# Fitting a nanobody to Cse60

A methionine sits in the middle of this binding site, on a strand that runs beside a helix. It belongs to sporulation protein Cse60 from unclassified Candidatus Sumerlaeota, the target of a nanobody (VHH).

Target sequence: MNINDDDKIVVSILTAGDEASLEEKINNYLRNNPDKVLVAMQLEQVEYHARTGVVDFGLLVIMTMKIKK

Starting nanobody: QVQLVESGGGSVQAGGSLRLSCAASGKTSSIKAMGWFRQAPGKEREGVAALFTAISFTYYADSVKGRFTVSLDNAKNTVYLQMNSLKPEDTALYYCAANTPRYVLVLAEGGYDYWGQGTQVTVSA

Computed backbone of the complex, before any changes:
């Protein structure tokens, strides 16, 4: 039985310290990957807790991509 | 919990422009993404554009990229679709949609929980 090659899925994870930087990284990724279609996206906030008590803040996006035929 | 009302549809000659509006009401703070979809006669409904509210990210179908722009007015809870360089192939019933779960199926209708009733756009040759 031949396996269809239609639905190649790639997951990409991008991180940034703020919203504008994350948006720029997402747009750069899409620009550099014209063979891929953005199917799904999930944005997460992450916190990093230093031993000093300082809380660092970050953003993470999980992008589900489909490769165009 | 979220209600969407589209407006701004109409008839225009090819090469013309229209701006669609979608006013959101209800629990609008729960919205993670807004999308525009369209359905031409005899065709399946297709995603046109999406806007993510938290990061102001926008994404477009290849068929409209460079011609359509989606934007958000937070003060009015209104998303817009600016349609330029319109073609007869853009003729369709246009729907506004909203997503509230964290996971967004960007241009797939199954990723959107709330829908407007649609506004007609007709582009004549």
């Amino acid at each position: 039985m031949n396996i269809n090659d239609d639905d190649k899925i790639v997951v990409s994870i991008l991180t940034a310290g703020d919203e504008a930087s994350l948006e720029e990284k997402i747009n750069n990724y899409l620009r550099n990957n014209p063979d891929k279609v953005l199917v799904a996206m999930q944005l997460e906030q992450v916190e990093y807790h230093a031993r000093t008590g300082v809380v660092d803040f970050g953003l993470l996006v999980i992008m589900t991509m489909k490769i165009k035929k | 919990q979220v209600q969407l009302v589209e407006s701004g549809g109409g008839s225009v000659q090819a090469g013309g422009s229209l701006r669609l509006s979608c006013a959101a009401s209800g629990k609008t703070s729960s919205i993670k993404a807004m999308g525009w979809f369209r359905q031409a006669p005899g065709k399946e409904r297709e995603g046109v554009a999406a806007l993510f509210t938290a990061i102001s990210f926008t994404y477009y179908a290849d068929s409209v990229k460079g011609r359509f722009t989606v934007s958000l007015d937070n003060a009015k809870n209104t998303v817009y679709l600016q349609m330029n360089s319109l073609k007869p192939e853009d003729t369709a019933l246009y729907y506004c949609a909203a997503n509230t779960p964290r996971y967004v199926l960007v241009l797939a209708e199954g990723g959107y929980d709330y829908w407007g009733q649609g506004t007609q756009v007709t582009v004549s040759a």

All structures and binding outcomes here are computed by a model, and none is measured. Numbering runs sequentially along each chain and follows no antibody scheme.

The nanobody's CDR2 loop initially covers the target's helix and that methionine, Met41, while CDR3 lies along the strand. Each candidate carries replacements in the incumbent, the best nanobody so far, and is compared with it.

## The strand and helix around Met41

What follows from changing leucine 105 to isoleucine?

Result: Predicted affinity decreases. Either side chain at this CDR3 position only grazes the target's Val39 and Ala40, so the contacts leave the loss unexplained.

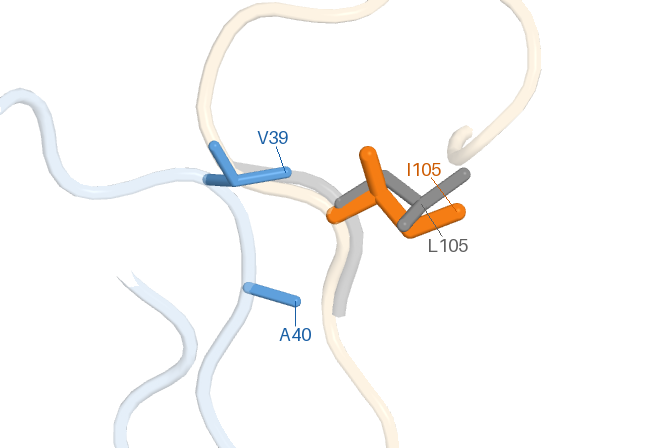
Leucine 105 to isoleucine near Val39 and Ala40, with the old side chain gray, the new one orange and target residues blue. Each close-up shows one of several predicted models, with close polar atoms joined by dashes; the text follows the consensus of the predictions, so the two can differ.

How does phenylalanine 52 to leucine, in CDR2, fare?

Result: Predicted affinity decreases. Leucine still rests against the target's Met41, which binder Val106 now also reaches, but binder Phe57 loses contact with target Asn27. The flat ring may fit better between its neighbours.

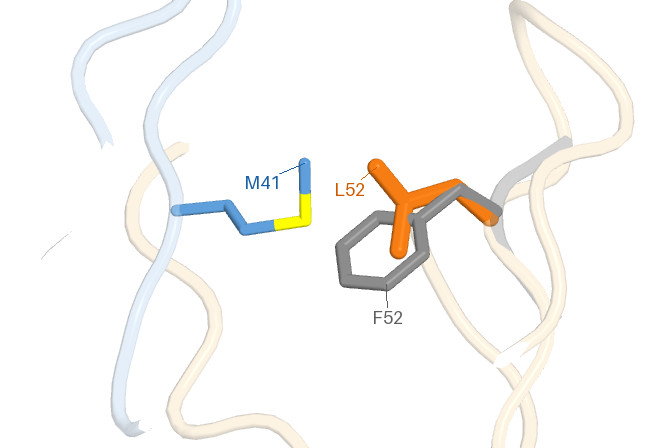
Phenylalanine 52 to leucine beside target Met41.

What about phenylalanine 57 to tyrosine, also in CDR2?

Result: Predicted affinity decreases sharply, and the model finds no reliable binding arrangement. Phenylalanine nestles among the target's Ile26, Asn27, Leu30, Leu38 and Met41. This largely hydrophobic pocket probably offers neither room nor a partner for an added hydroxyl.

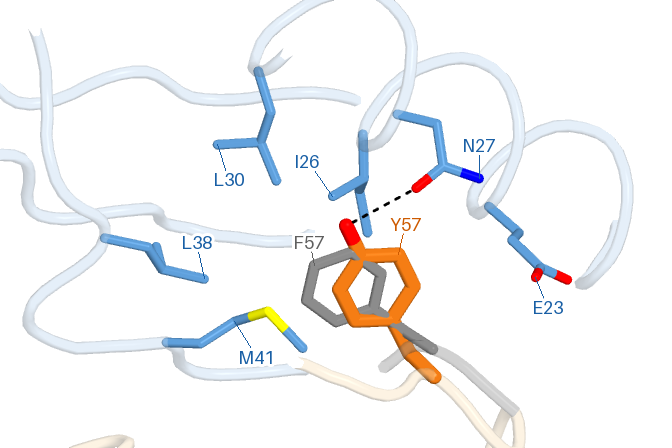
Phenylalanine 57 to tyrosine among target Ile26, Asn27, Leu30, Leu38 and Met41.

## Along the strand and its CDR2 flank

What does arginine 102 to serine do in CDR3?

Result: Predicted affinity increases, making this candidate the incumbent. A salt bridge to the target's Glu44 becomes a hydrogen bond. A short polar side chain may keep the link without the cost of immobilizing a long, flexible arginine.

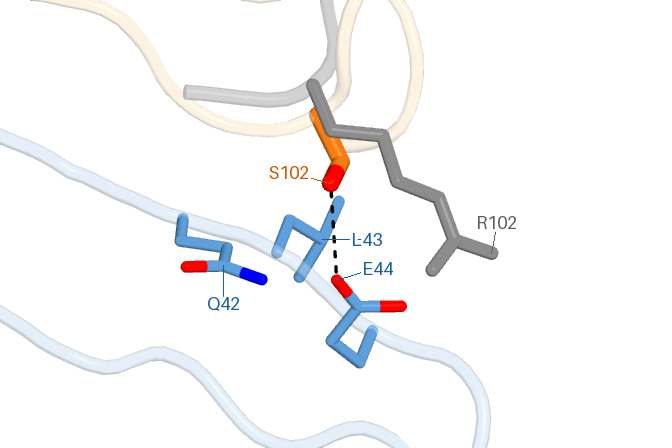
Arginine 102 to serine near target Gln42, Leu43 and Glu44.

How do serine 56 to lysine and valine 106 to serine work together?

Result: There is a large decrease in predicted affinity, with no dependable placement. Binder Ser56 only brushed target Glu23, whereas Val106 lay against target Leu38, Val39 and Ala40, pairing backbones with Val39. Losing that hydrophobic, strand-favoring valine is a plausible cause, though the lysine may contribute.

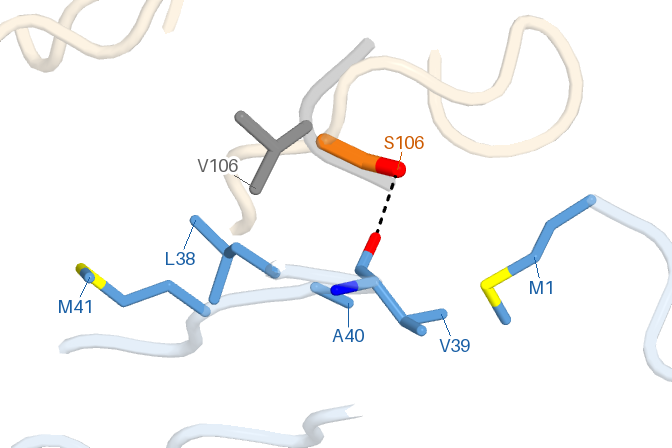
Valine 106 to serine beside target Leu38, Val39 and Ala40.

What happens with isoleucine 55 to glycine plus serine 102 to glutamate?

Result: Predicted affinity decreases steeply, and the binding mode becomes uncertain. Glycine removes the side chain that leaned on target Glu19 and Leu43, while glutamate brings a like charge toward target Glu44. Either could be responsible.

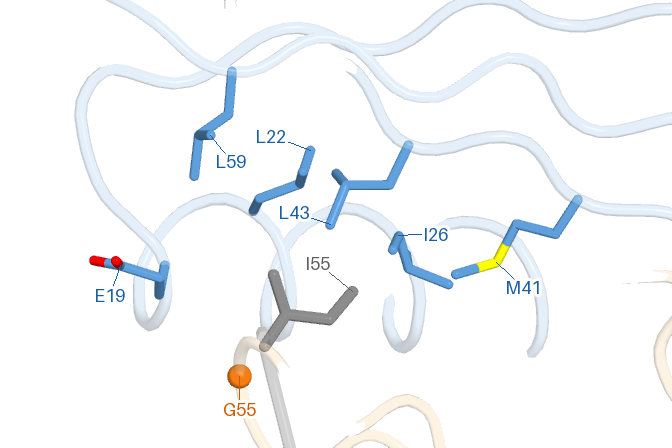
Isoleucine 55 to glycine, overlaid on the earlier design's pose, near target Glu19, Leu22 and Leu43.

And isoleucine 55 to tyrosine with valine 106 to methionine?

Result: Again predicted affinity decreases greatly, without a trustworthy pose. Both original residues are compact, branched and in direct contact with the target. Longer side chains may crowd those spots, but their effects cannot be separated.

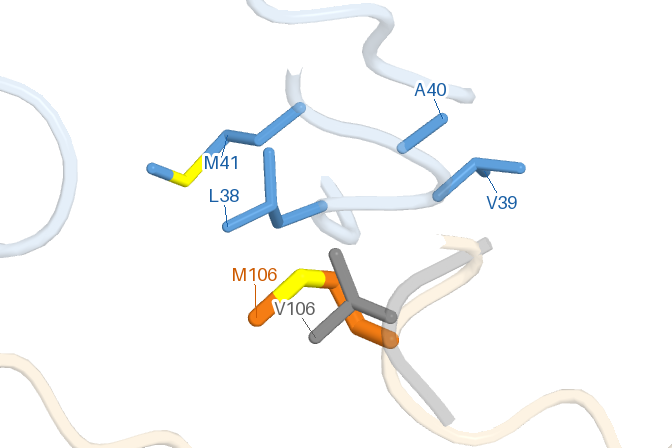
Valine 106 to methionine beside target Leu38, Val39, Ala40 and Met41.

Where does phenylalanine 52 to isoleucine with leucine 105 to aspartate lead?

Result: To a large decrease in predicted affinity and an unresolved pose. The ring against target Met41 is gone, as in the earlier leucine candidate. Aspartate, which generally suits strands poorly, might also unsettle CDR3.

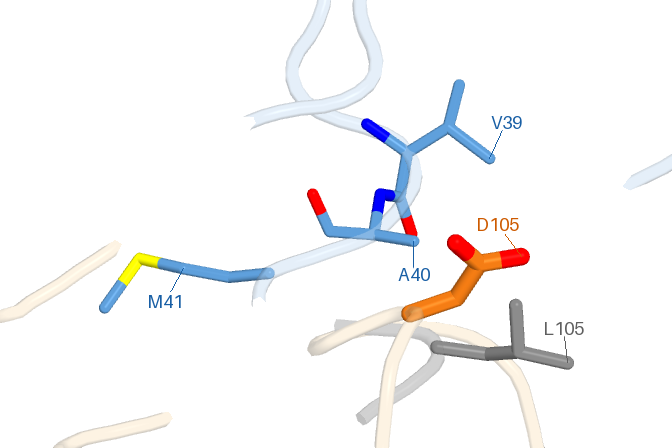
Leucine 105 to aspartate, overlaid on the earlier design's pose, near target Val39, Ala40 and Met41.

What is the effect of leucine 105 to glutamate alone?

Result: Predicted affinity is essentially unchanged, so the incumbent stays. Glutamate skims target Val39 and Ala40 as leucine did, and binder Ser102 gains a backbone hydrogen bond with target Leu43. Position 105 apparently need not be hydrophobic.

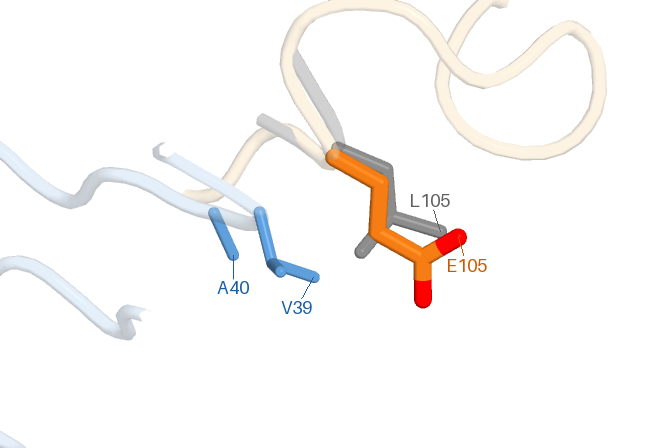
Leucine 105 to glutamate near target Val39 and Ala40.

## The Glu19 and Leu43 patch and the adjoining strand

What comes of isoleucine 55 to tyrosine with leucine 105 to tryptophan?

Result: Predicted affinity decreases heavily, and no convincing complex emerges. Both candidates with Tyr55 behave this way, suggesting that its ring fits poorly by target Glu19 and Leu43, although neither tests it alone.

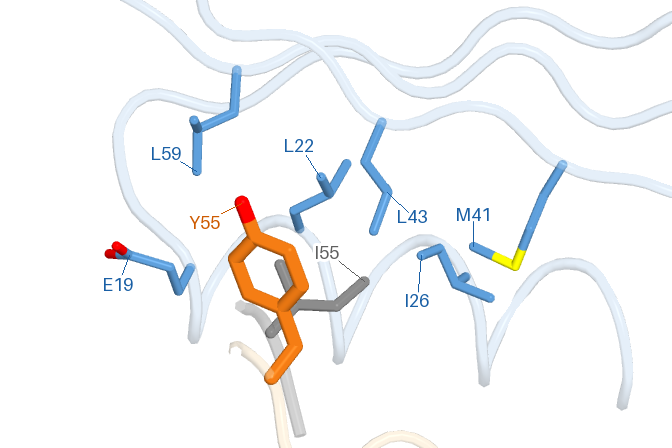
Isoleucine 55 to tyrosine near target Glu19, Leu22, Ile26 and Leu43.

How does alanine 54 to threonine pair with isoleucine 55 to methionine?

Result: Predicted affinity decreases. Threonine, like alanine, hardly reaches target Glu19 and Leu43. Methionine keeps isoleucine's contacts and adds target Glu23 and Ile26, so touching more residues does not guarantee a gain. Its flexibility may be a cost.

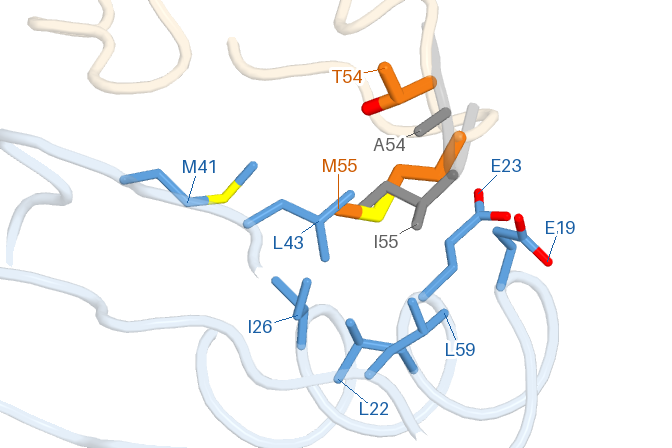
Isoleucine 55 to methionine and alanine 54 to threonine near target Glu19, Glu23, Ile26 and Leu43.

What about valine 104 to tryptophan with leucine 105 to alanine?

Result: The pair decreases predicted affinity. Tryptophan keeps the backbone hydrogen bond to target Met41 and adds packing there, alanine stays peripheral, and binder Phe52 reaches target Leu43. However, binder Phe57, Ser102 and Tyr103 lose their respective contacts with target Asn27, Glu44 and Gln42. The bulky ring may shift both loops.

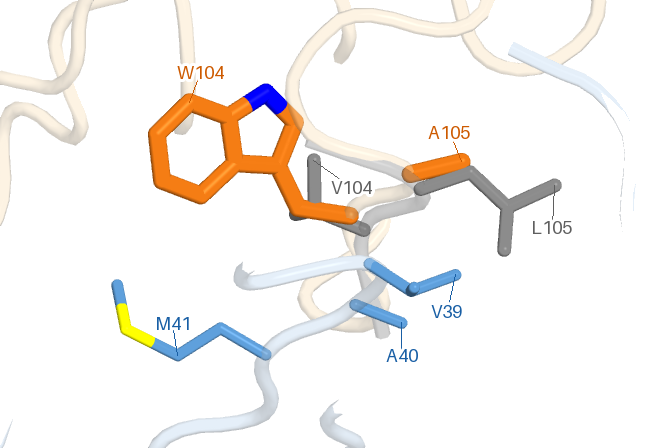
Valine 104 to tryptophan and leucine 105 to alanine near target Val39, Ala40 and Met41.

How do phenylalanine 52 to tryptophan and valine 104 to methionine compare?

Result: Predicted affinity decreases by a wide margin. Position 52 still meets target Met41, and position 104 still bonds to its backbone. These contacts do not explain the drop, though crowding by two larger side chains is possible.

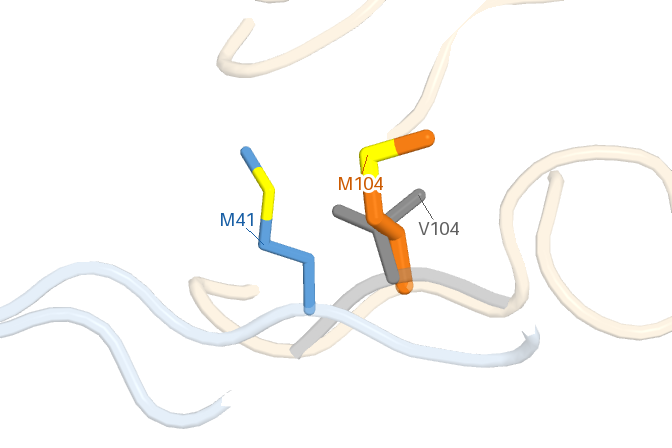
Valine 104 to methionine beside target Met41.

## The acidic rim and its surroundings

What changes with serine 56 to valine and serine 102 to asparagine?

Result: Predicted affinity holds about level, and the incumbent remains. Valine, like serine, scarcely meets target Glu23. Asparagine keeps the hydrogen bond to target Glu44 and adds one to the Leu43 backbone, consistent with position 102 suiting small, neutral polar residues.

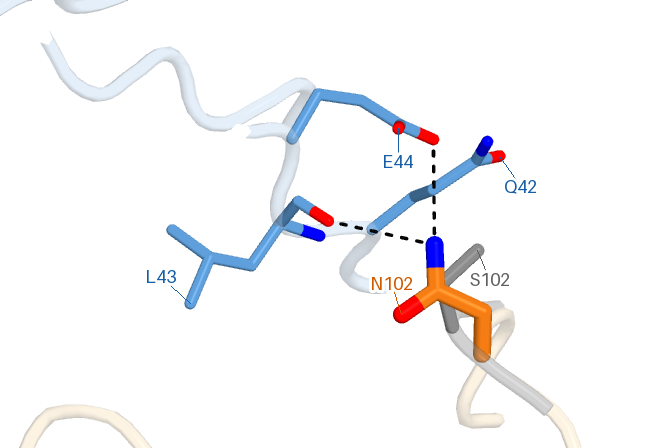
Serine 102 to asparagine near target Gln42, Leu43 and Glu44.

What follows from isoleucine 55 to lysine with leucine 105 to aspartate?

Result: Predicted affinity decreases drastically, leaving the pose in doubt. Lysine could in principle pair with target Glu19, but it displaces the isoleucine's hydrophobic contact with target Leu43. Asp105 also featured in an earlier large loss, so the blame is unclear.

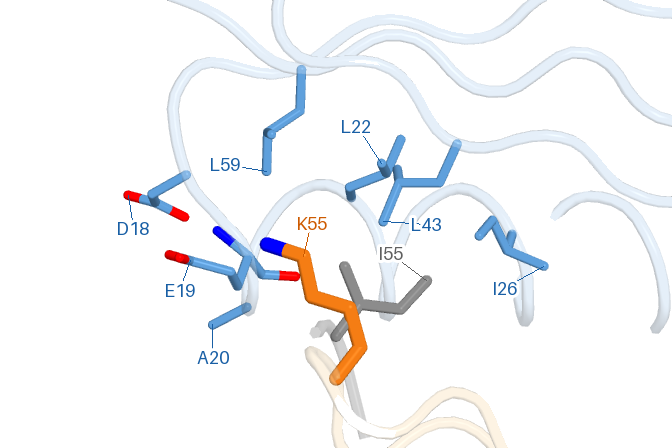
Isoleucine 55 to lysine, overlaid on the earlier design's pose, near target Asp18, Glu19 and Leu43.

What does serine 56 to glycine do alongside leucine 105 to glutamate?

Result: Predicted affinity increases, and both replacements enter the incumbent. Both positions remain marginal to the interface, and the backbone bond from binder Ser102 to target Leu43 reappears. Since Glu105 alone made little difference, glycine seems to matter, perhaps by easing the CDR2 turn.

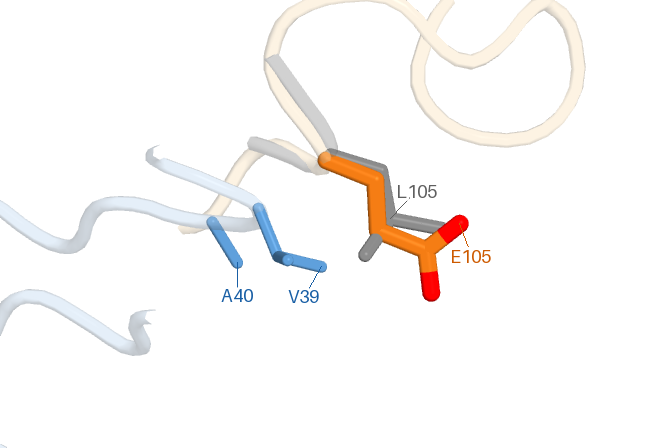
Leucine 105 to glutamate beside target Val39 and Ala40.

How does alanine 54 to lysine fare with glutamate 109 to aspartate?

Result: Predicted affinity increases, and this candidate becomes the incumbent. Where alanine made only glancing contact, lysine forms a salt bridge with target Glu19 and lies against target Leu43 and Leu59. Position 109 in CDR3 has no stable target contact either way, so lysine is the likelier contributor, though it is never tested alone.

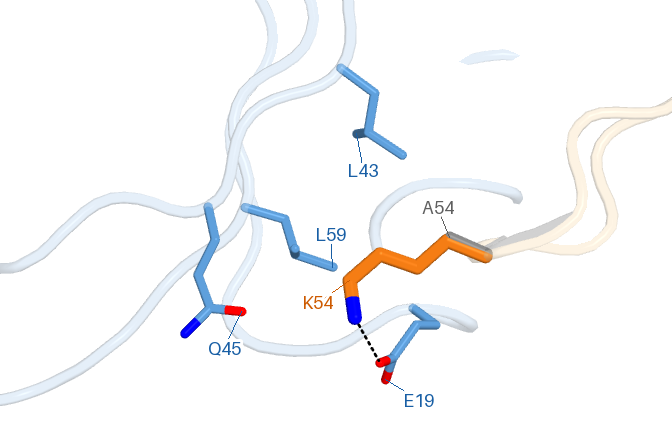
Alanine 54 to lysine among target Glu19, Leu43, Gln45 and Leu59.

## The whole interface

The best design overall carries Lys54, Gly56, Ser102, Glu105 and Asp109. Its predicted affinity is far above that of the start, and its interface is modelled with confidence.

Final nanobody: QVQLVESGGGSVQAGGSLRLSCAASGKTSSIKAMGWFRQAPGKEREGVAALFTKIGFTYYADSVKGRFTVSLDNAKNTVYLQMNSLKPEDTALYYCAANTPSYVEVLADGGYDYWGQGTQVTVSA

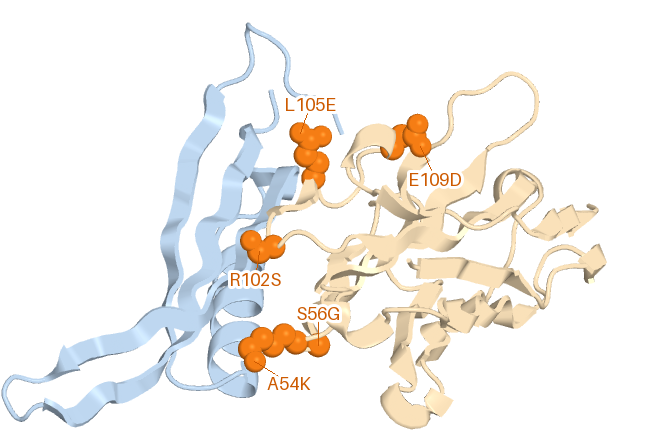
The final complex, with the target pale blue, the binder pale orange and side chains that differ from the start as orange spheres.

The predictions favor a closely fitted hydrophobic centre: binder Phe52 on target Met41, Phe57 between helix and strand, and Ile55 by target Leu43. Binder Val104 and Val106 pair backbones with target Met41 and Val39. Binder Tyr59, Tyr103 and Asp62, never varied, add contacts with target Leu30 and Leu38, Ala40 and Gln42, and Lys68, respectively.

At the rim, the predictions favor a small, neutral hydrogen-bonding residue at binder position 102 for target Glu44, and probably a long, positive one at 54 for target Glu19. Glycine at 56 works well with glutamate at 105.

They argue against a hydroxyl on ring 57 and leucine at 52. On the weaker evidence of paired replacements, they also discourage aspartate at 105, acid at 102, extra bulk at 52 or 104, and giving up the compact, branched side chains at 55 and 106.